# A minibinder against a mannosyltransferase, side chain by side chain

A lone tryptophan stands out at this target site, on a surface of leucines, prolines and valines interspersed with arginines. The target was GDP-mannose-dependent alpha-(1-6)-phosphatidylinositol monomannoside mannosyltransferase from Actinomycetes, possibly just one domain of it.

Target sequence: MSRVLLVTNDFPPRRGGIQSYLEEFVGRLVEAGSHSVTVYAPQWKGAQAYDDAACAAGYRVVRHPGTLMLPAPAVDSRMRRLIAEYGIDTVWFGAAAPLALLAPRARRAGATRIVASTHGHEVGWSMLPVARSVLRRIGDSADVVTFVSRYTQARFAPAFGPGAALEYLPPGVDSDRFRPDPAARAELRKRYRLDERPVVVCVSRLVPRKGQDMLIKALPAIRRRVDGRR

Starting minibinder, 76 residues: DEMYDQILKNINLFTNPKIKKLLKRALDLYSQPVFTFEDEKEIAELVKEAFKTAKEEGVDEEEVLWAIFSILMFRQ

Predicted structure:
């Protein structure tokens, strides 16, 4: 069983697109039954009622005492205690900027896998020299960086550098896609290299839900190849 | 502004007065309603000086990086 800590400034009951994305994915991880999920998120009005419902739904939410979480000694310390307390093996930063800067500390505390999710606003950051260099440090410390859009992935993924696996993880993805399969990904990329630059298509979201979840399979498919043929 | 206040609180956790001054200036520049190319250049110099000062005076560079990136997150 994988033991996941989601560290995020963006989580319900505070409203927003990132919050909804993360909540849906947490629900999918729990529903799959192969993950223990703990969430470390900021305090918000209505949090206690939400957290009680989350517990009944099978995941734990731990609240930072402020309504805003930034990388700082208190957030770092609490994250590291949660990693130890719950035997966390996977730390998932719900939005890479800025909390994924804590990734080296998470790894030193015992996390063996670091996932950092992006949501598109990083494009502007990749154009700023200082911000671009910080994105590179996030990419160097993460095992996986996820993207919600192929377009934005192509634009700012190079800022993360060559070290992290880049995964297409659009809204409503299957929990299995949270844990990339490098071998399957490598095989698909090989098959499409010859003039058919593969882009991973998340199949389970190509058709509207029939009232329930669909599996999403990541098929890397950036048809345009690097020089290229990108 | 809650973001400004929280970033400023985190800056004030540093005991080194040079670091606090550099990061406070960067925060104030980046939080302006109008942000110019000259402001961006000054921020870049402040960042370089902050890391240099941290290295020379034994301040935790990871914590300086946390503060810098938090400042970059600020939105007007």
């Amino acid at each position: 069983m994988s033991r996941v800590l989601l560290v995020t400034n963006d989580f319900p009951p505070r409203r927003g697109g990132i919050q909804s994305y993360l909540e849906e994915f947490v629900g999918r991880l729990v529903e799959a039954g192969s993950h223990s999920v703990t969430v470390y998120a900021p305090q918000w009005k209505g949090a206690q009622a939400y957290d009680d419902a989350a517990c009944a739904a099978g995941y734990r939410v731990v609240r930072h005492p402020g309504t805003l979480m930034l990388p700082a000694p208190a957030v770092d310390s609490r994250m590291r205690r949660l990693i130890a307390e719950y035997g966390i093996d996977t730390v998932w930063f719900g939005a890479a900027a800025p909390l994924a800067l804590l990734a080296p500390r998470a790894r030193r505390a015992g996390a063996t896998r670091i996932v950092a999710s992006t949501h598109g606003h990083e494009v502007g950051w990749s154009m700023l020299p200082v911000a671009r260099s910080v994105l590179r440090r996030i990419g160097d410390s993460a095992d996986v960086v996820t993207f919600v859009s192929r377009y934005t992935q192509a634009r700012f993924a190079p800022a993360f550098g060559p070290g992290a696996a880049l995964e297409y993880l659009p809204p409503g993805v299957d929990s299995d896609r949270f844990r990339p399969d490098p071998a399957a990904r490598a095989e698909l990329r090989k098959r499409y290299r010859l003039d058919e630059r593969p882009v991973v298509v998340c199949v389970s979201r190509l058709v509207p839900r029939k009232g329930q979840d669909m599996l999403i399979k990541a098929l890397p498919a950036i048809r345009r190849r690097v020089d290229g043929r990108r | 502004d809650e973001m400004y206040d929280q970033i400023l609180k985190n800056i004030n956790l540093f005991t080194n007065p040079k670091i606090k001054k550099l990061l406070k200036r960067a925060l104030d520049l980046y939080s302006q309603p109008v942000f110019t190319f000259e402001d961006e250049k000054e921020i870049a110099e402040l960042v370089k000086e902050a890391f240099k000062t941290a290295k020379e005076e034994g301040v935790d560079e990871e914590e300086v990086l946390w503060a810098i990136f938090s400042i970059l997150m600020f939105r007007q």

Every structure and every effect on binding described here was computed, not measured.

In the starting model, binder helix 4 made most of the contacts, while helix 1 lay along the target stretch from T67 to P73. Each candidate carried one binder mutation and was compared with the reference, meaning the best design up to that point.

## Helix 4 and neighboring helix 3

The first candidate, L65E in helix 4, was computed to be favorable. The leucine had rested against target L101 and R137. Glutamate kept both contacts and added a salt bridge to R137, while binder F69 lost touch with target W125. Glutamate can pack with its methylene groups while pairing its charge with an arginine, which may have helped in this particular background. L65E was carried forward.

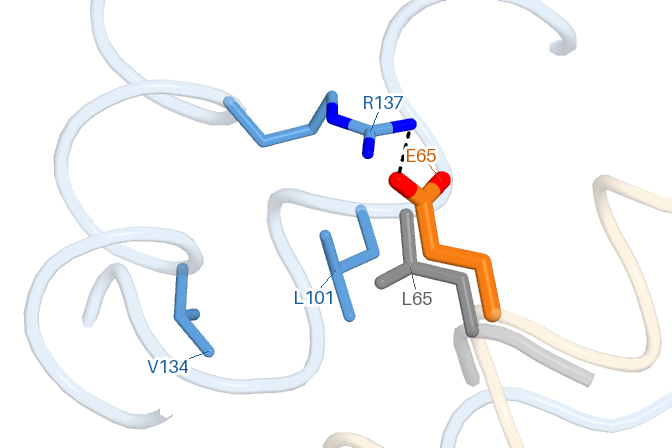
L65E beside target L101, V134 and R137, with the old side chain in gray, the new one in orange and target residues in blue. Only one of the repeated predictions is pictured each time, with dashes for its possible hydrogen bonds; only those that persist from model to model count as bonds in the text.

One position along, W66R was computed to be strongly unfavorable. The tryptophan had nestled among target P71, A72, P73, D76, L101, L102 and R105, and with arginine the binder could not be placed reliably. A flexible, charged chain was probably a poor substitute for a broad ring in this largely nonpolar pocket. The reference kept W66.

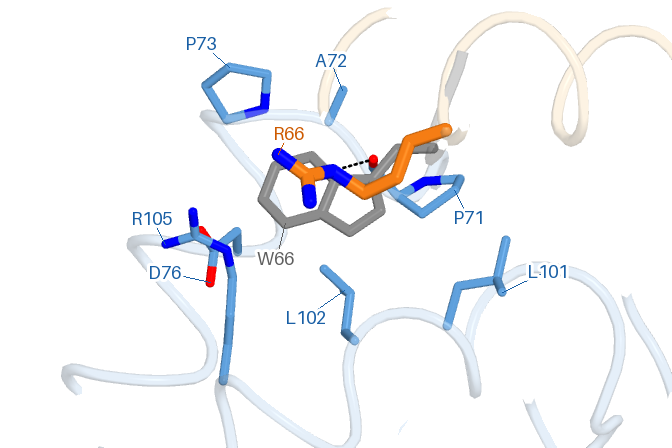
W66R with target P71, A72, P73, D76, L101, L102 and R105.

In helix 3, E40V was also computed to be highly unfavorable and was set aside. The glutamate had touched target P129 and V130 and hydrogen-bonded to the V130 backbone. With valine the binder shifted, bringing position 40 against target G211 and L215, and binder M73 traded target P98 for V134. Short, beta-branched valine may have suited this helical position poorly, though the movement obscured any single cause.

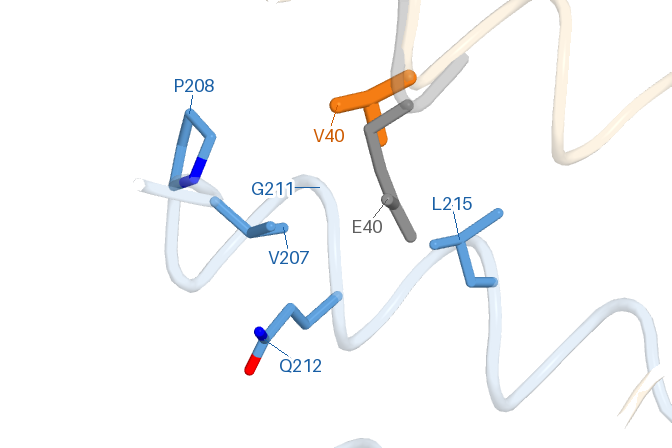
E40V with target V207, P208, G211, Q212 and L215, the old binder laid onto the new pose.

Back in helix 4, a large unfavorable effect was computed for W66K, and the reference stood. As with arginine, no dependable arrangement of the complex emerged. Lysine presumably could not replace the flat surface that tryptophan had offered the target's prolines and leucines.

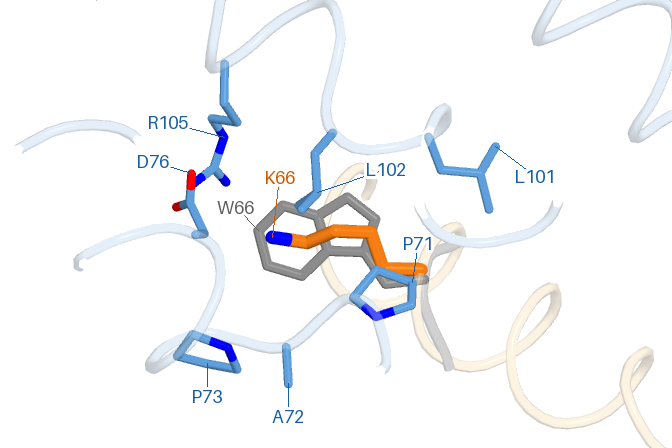
W66K laid onto the earlier design's pose, with target P71, A72, P73, D76, L101, L102 and R105.

## Around target V130 and W125

A44G in helix 3 was computed to be neutral and was not retained. Alanine had only grazed target V130, and glycine did the same, so the methyl group appeared to contribute little.

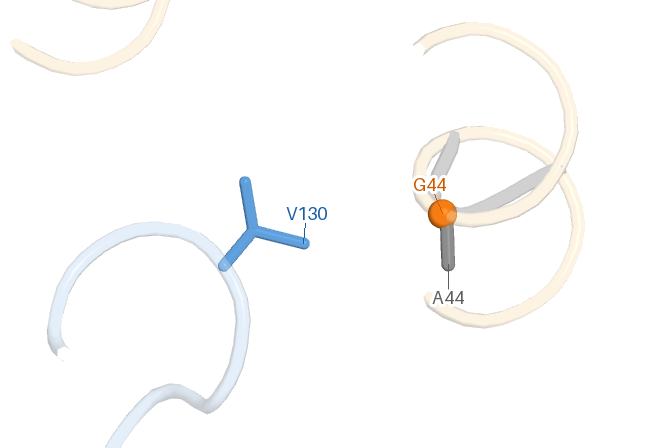
A44G near target V130, with the old binder superimposed on the new pose.

The adjacent mutation, I43S, was computed to be favorable and joined L65E in the reference. Isoleucine had brushed target V130, whereas serine made no lasting contact with the target. Elsewhere, binder F69 gained contacts with target W125 and I138. A smaller residue on helix 3 may have let helix 4 settle differently, but serine's own contacts did not explain the gain.

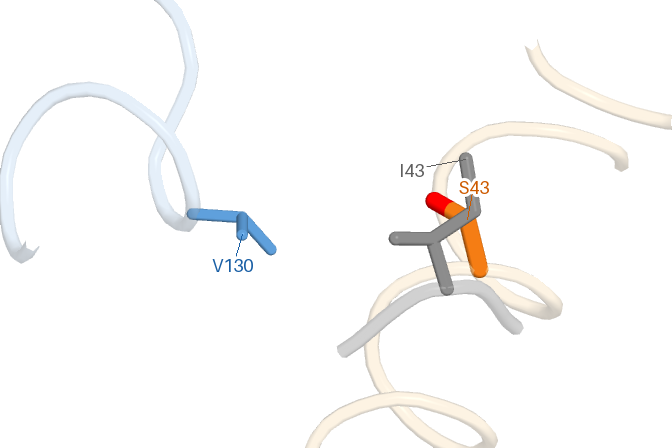
I43S near target V130.

For F69G in helix 4, the computed effect was favorable. Phenylalanine had pressed against target A97, P98, L101, W125, V134 and I138, while glycine merely skimmed P98, L101 and W125. Binder L72 now lay against target W125 and binder Q76 hydrogen-bonded to it, although binder M73 lost target A97 and W125.

Replacing an interface ring with glycine usually costs both packing and helix stability. Here, removing the bulk may have allowed the end of the binder to meet the target tryptophan more comfortably. F69G was carried forward.

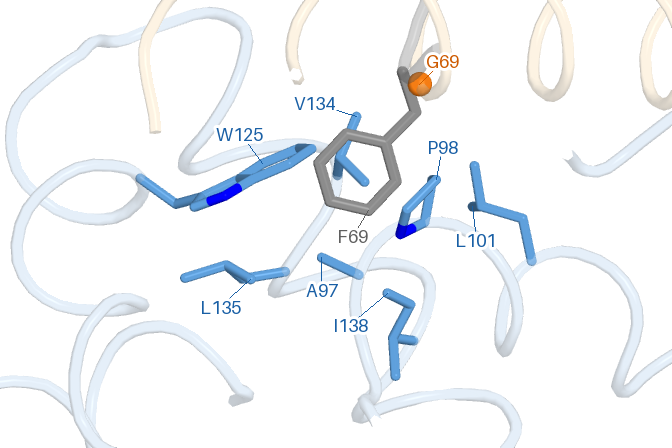
F69G among target A97, P98, L101, W125, V134, L135 and I138.

## Acidic residues of helix 3

D39A was computed to make no appreciable difference and was not kept. Neither aspartate nor alanine engaged the target consistently. Binder F35 picked up a contact with target L128, without evident benefit.

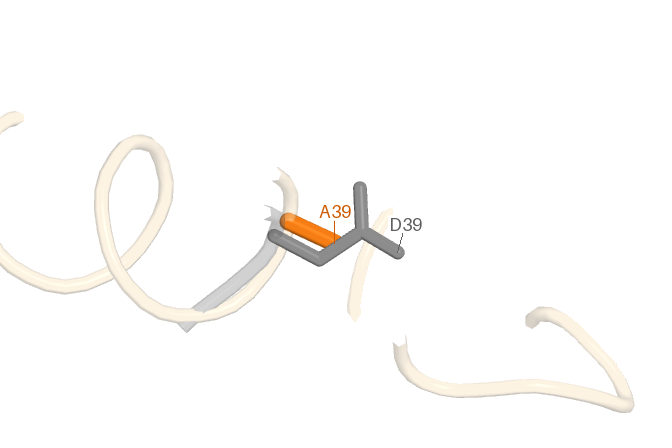
D39A, with no target residue close enough to be drawn.

The charge reversal E49K was likewise computed to be neutral, leaving the reference unchanged. Both side chains lacked a stable partner on the target, which probably explained why the sign of the charge mattered so little.

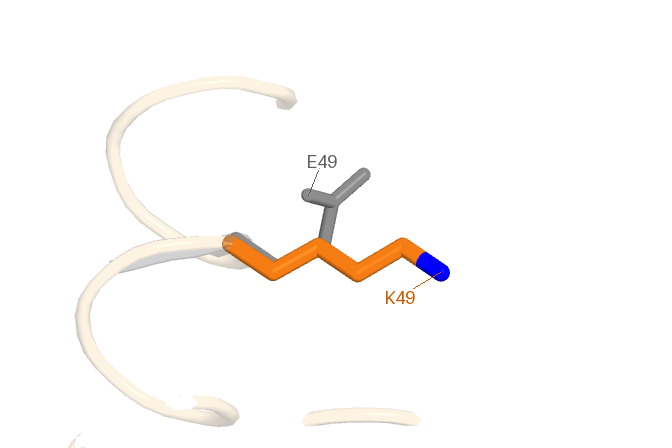
E49K, with no target residue within drawing distance.

With E40M, the computation again showed essentially no change, and glutamate stayed. In this reference E40 simply rested on target P129, without its earlier backbone hydrogen bond, and methionine preserved that contact. Set beside E40V, this suggested that a long, unbranched side chain mattered more than charge, although the two mutations were made in different backgrounds.

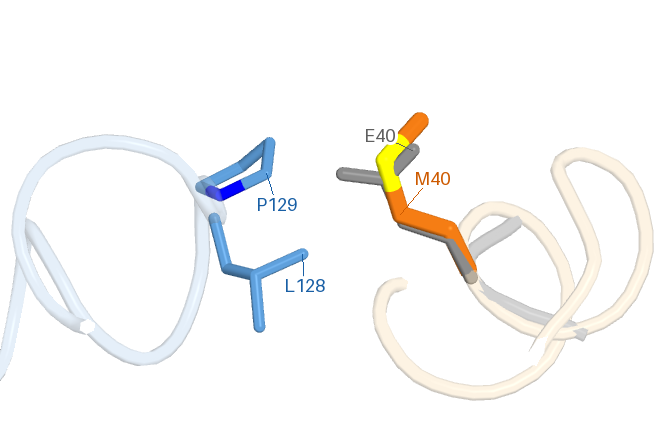
E40M beside target L128 and P129.

## The arginine side of the site and the target's T67 loop

W66K in helix 4, now made in the updated reference, was computed to be strongly unfavorable and was discarded. This time there was a modelled complex to inspect. Tryptophan had filled its pocket and hydrogen-bonded to the backbone of target L101. Lysine packed only against target P71 and formed a salt bridge with D76, while sitting close to the like charge of target R105.

The changes spread. Binder E63 paired with target R105 but approached acidic D76, and binder N10 met target A72. Binder S70 lost target L70, and binder Q76 lost its hydrogen bond to target W125. The new salt bridges apparently could not make up for the missing ring.

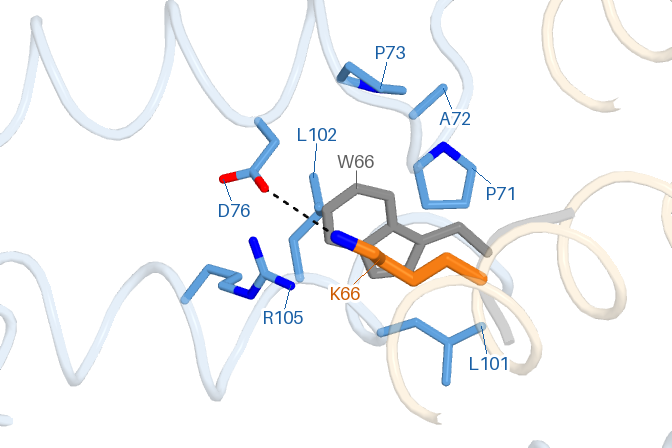
W66K among target P71, A72, P73, D76, L101, L102 and R105.

At the start of helix 1, E2Q was computed to be neutral and was not adopted. Glutamine hydrogen-bonded to target T67 just as glutamate had, consistent with a polar contact that needed no charge.

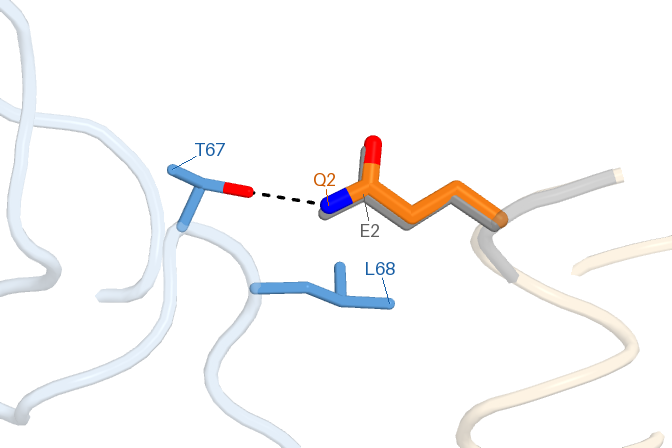
E2Q beside target T67 and L68.

No real change was computed for E62I in helix 4, so the reference held. Glutamate had formed salt bridges with target R105 and R108, whereas isoleucine scarcely reached R105. Salt bridges near solvent often yield little net gain, because the charges must give up some water to pair, and that may have applied here.

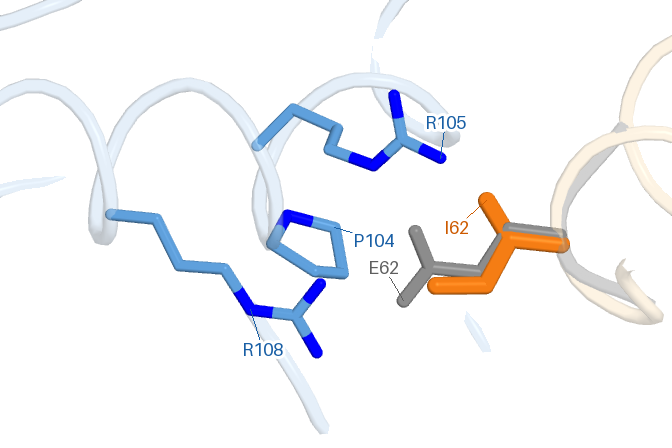
E62I with target P104, R105 and R108.

E65L, which restored the starting leucine in helix 4, was computed to be neutral, and E65 remained. The salt bridge to target R137 disappeared, but leucine still lay against that arginine and also reached target L101, which glutamate no longer did. Packing and charge pairing seemed roughly interchangeable by now, so the earlier advantage of glutamate probably depended on its surroundings.

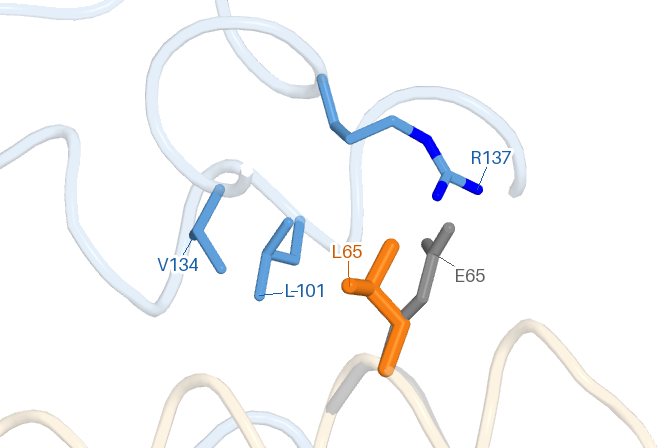
E65L with target L101, V134 and R137.

The candidate carrying E62W in helix 4 was computed to be unfavorable and was dropped. Tryptophan exchanged the salt bridges with target R105 and R108 for packing against D76, L102 and R105, and binder D60 also lost its bridge to R105. Helix 1 contacts rearranged as well: binder Q6 and L13 left target L70 and P73, respectively, while binder N10 met L70 and A72 and binder F14 met P73. Since isoleucine had shed the salt bridges at position 62 harmlessly, disturbance from the large ring was the likelier cause.

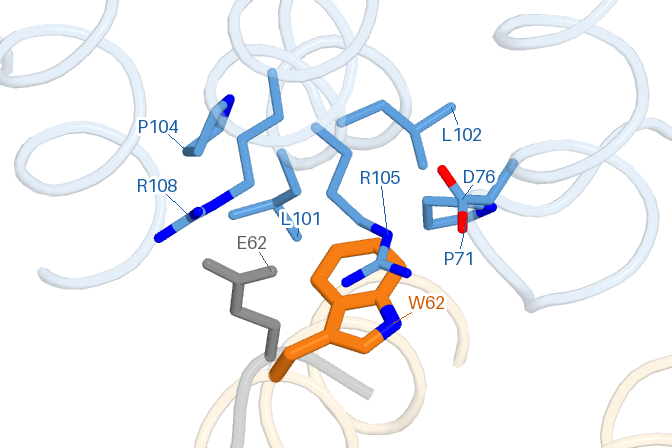
E62W among target P71, D76, L101, L102, P104, R105 and R108.

## Nonpolar contacts of helices 4 and 1

L72M in helix 4 had a neutral computed effect and was not carried forward. Leucine had contacted target W125, V130, A131 and V134. Methionine kept all but V134, and binder M73 regained target W125. Either nonpolar chain seemed able to cover this patch.

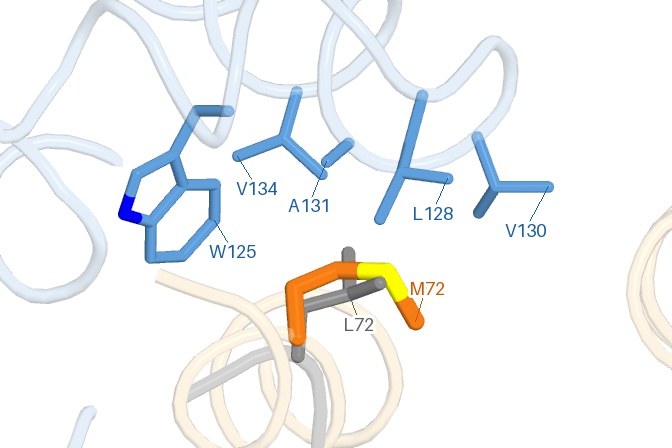
L72M with target W125, L128, V130, A131 and V134.

In helix 1, L13K was computed to be neither favorable nor unfavorable, and leucine stayed. Lysine gave up the contact with target P73 and found no regular partner, while binder E65 regained target L101. The leucine contact was either minor or offset by that gain.

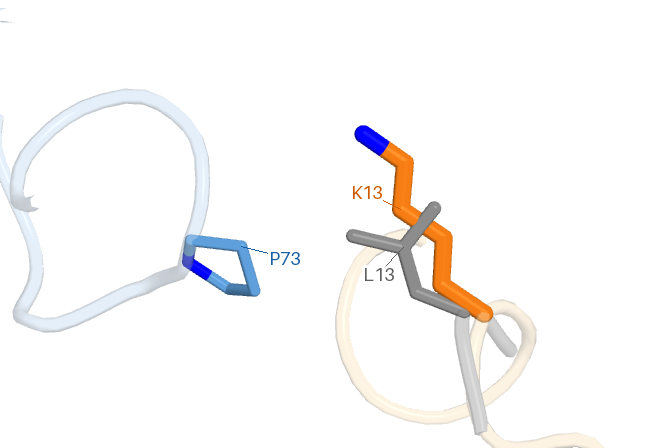
L13K near target P73.

M73L in helix 4 was computed to leave matters about level and was not retained. Leucine sat against target P98 as methionine had, suggesting that either would serve. Binder Q76 lost its packing against target W125 at no clear cost.

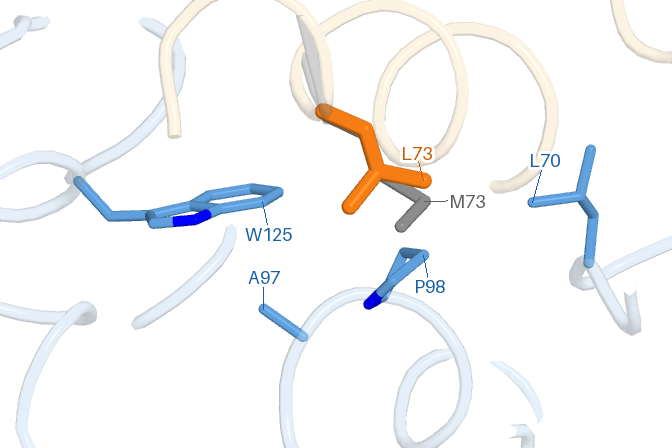
M73L with target L70, A97, P98 and W125.

## The interface as a whole

The best design overall combined I43S, L65E and F69G. It was computed to be far more favorable than the start, and its interface was predicted with confidence.

Final sequence: DEMYDQILKNINLFTNPKIKKLLKRALDLYSQPVFTFEDEKESAELVKEAFKTAKEEGVDEEEVEWAIGSILMFRQ

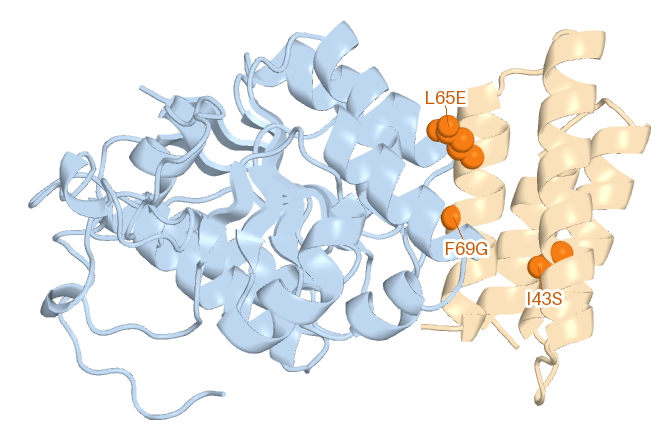
The whole final complex, with the target in pale blue, the binder in pale orange and side chains that differ from the start as orange spheres.

The predictions favored a binder anchored by W66 on helix 4, its ring set among target P71, P73, L101 and L102. Lysine and arginine, the only replacements tried there, were both strongly disfavored. Further along, the models preferred glycine to phenylalanine at binder position 69, with binder L72 and Q76 meeting target W125. Leucine and methionine served about equally at binder positions 72 and 73.

On binder helix 3, the predictions favored serine over isoleucine at position 43 and accepted a long side chain, glutamate or methionine, at position 40. Glutamate at binder positions 62 and 65 complemented the target's arginines, though each could be replaced singly by an aliphatic residue without predicted loss. The changes to avoid in the binder, according to these models, were valine at position 40, a bulky tryptophan at position 62 and a flexible positive side chain in place of W66.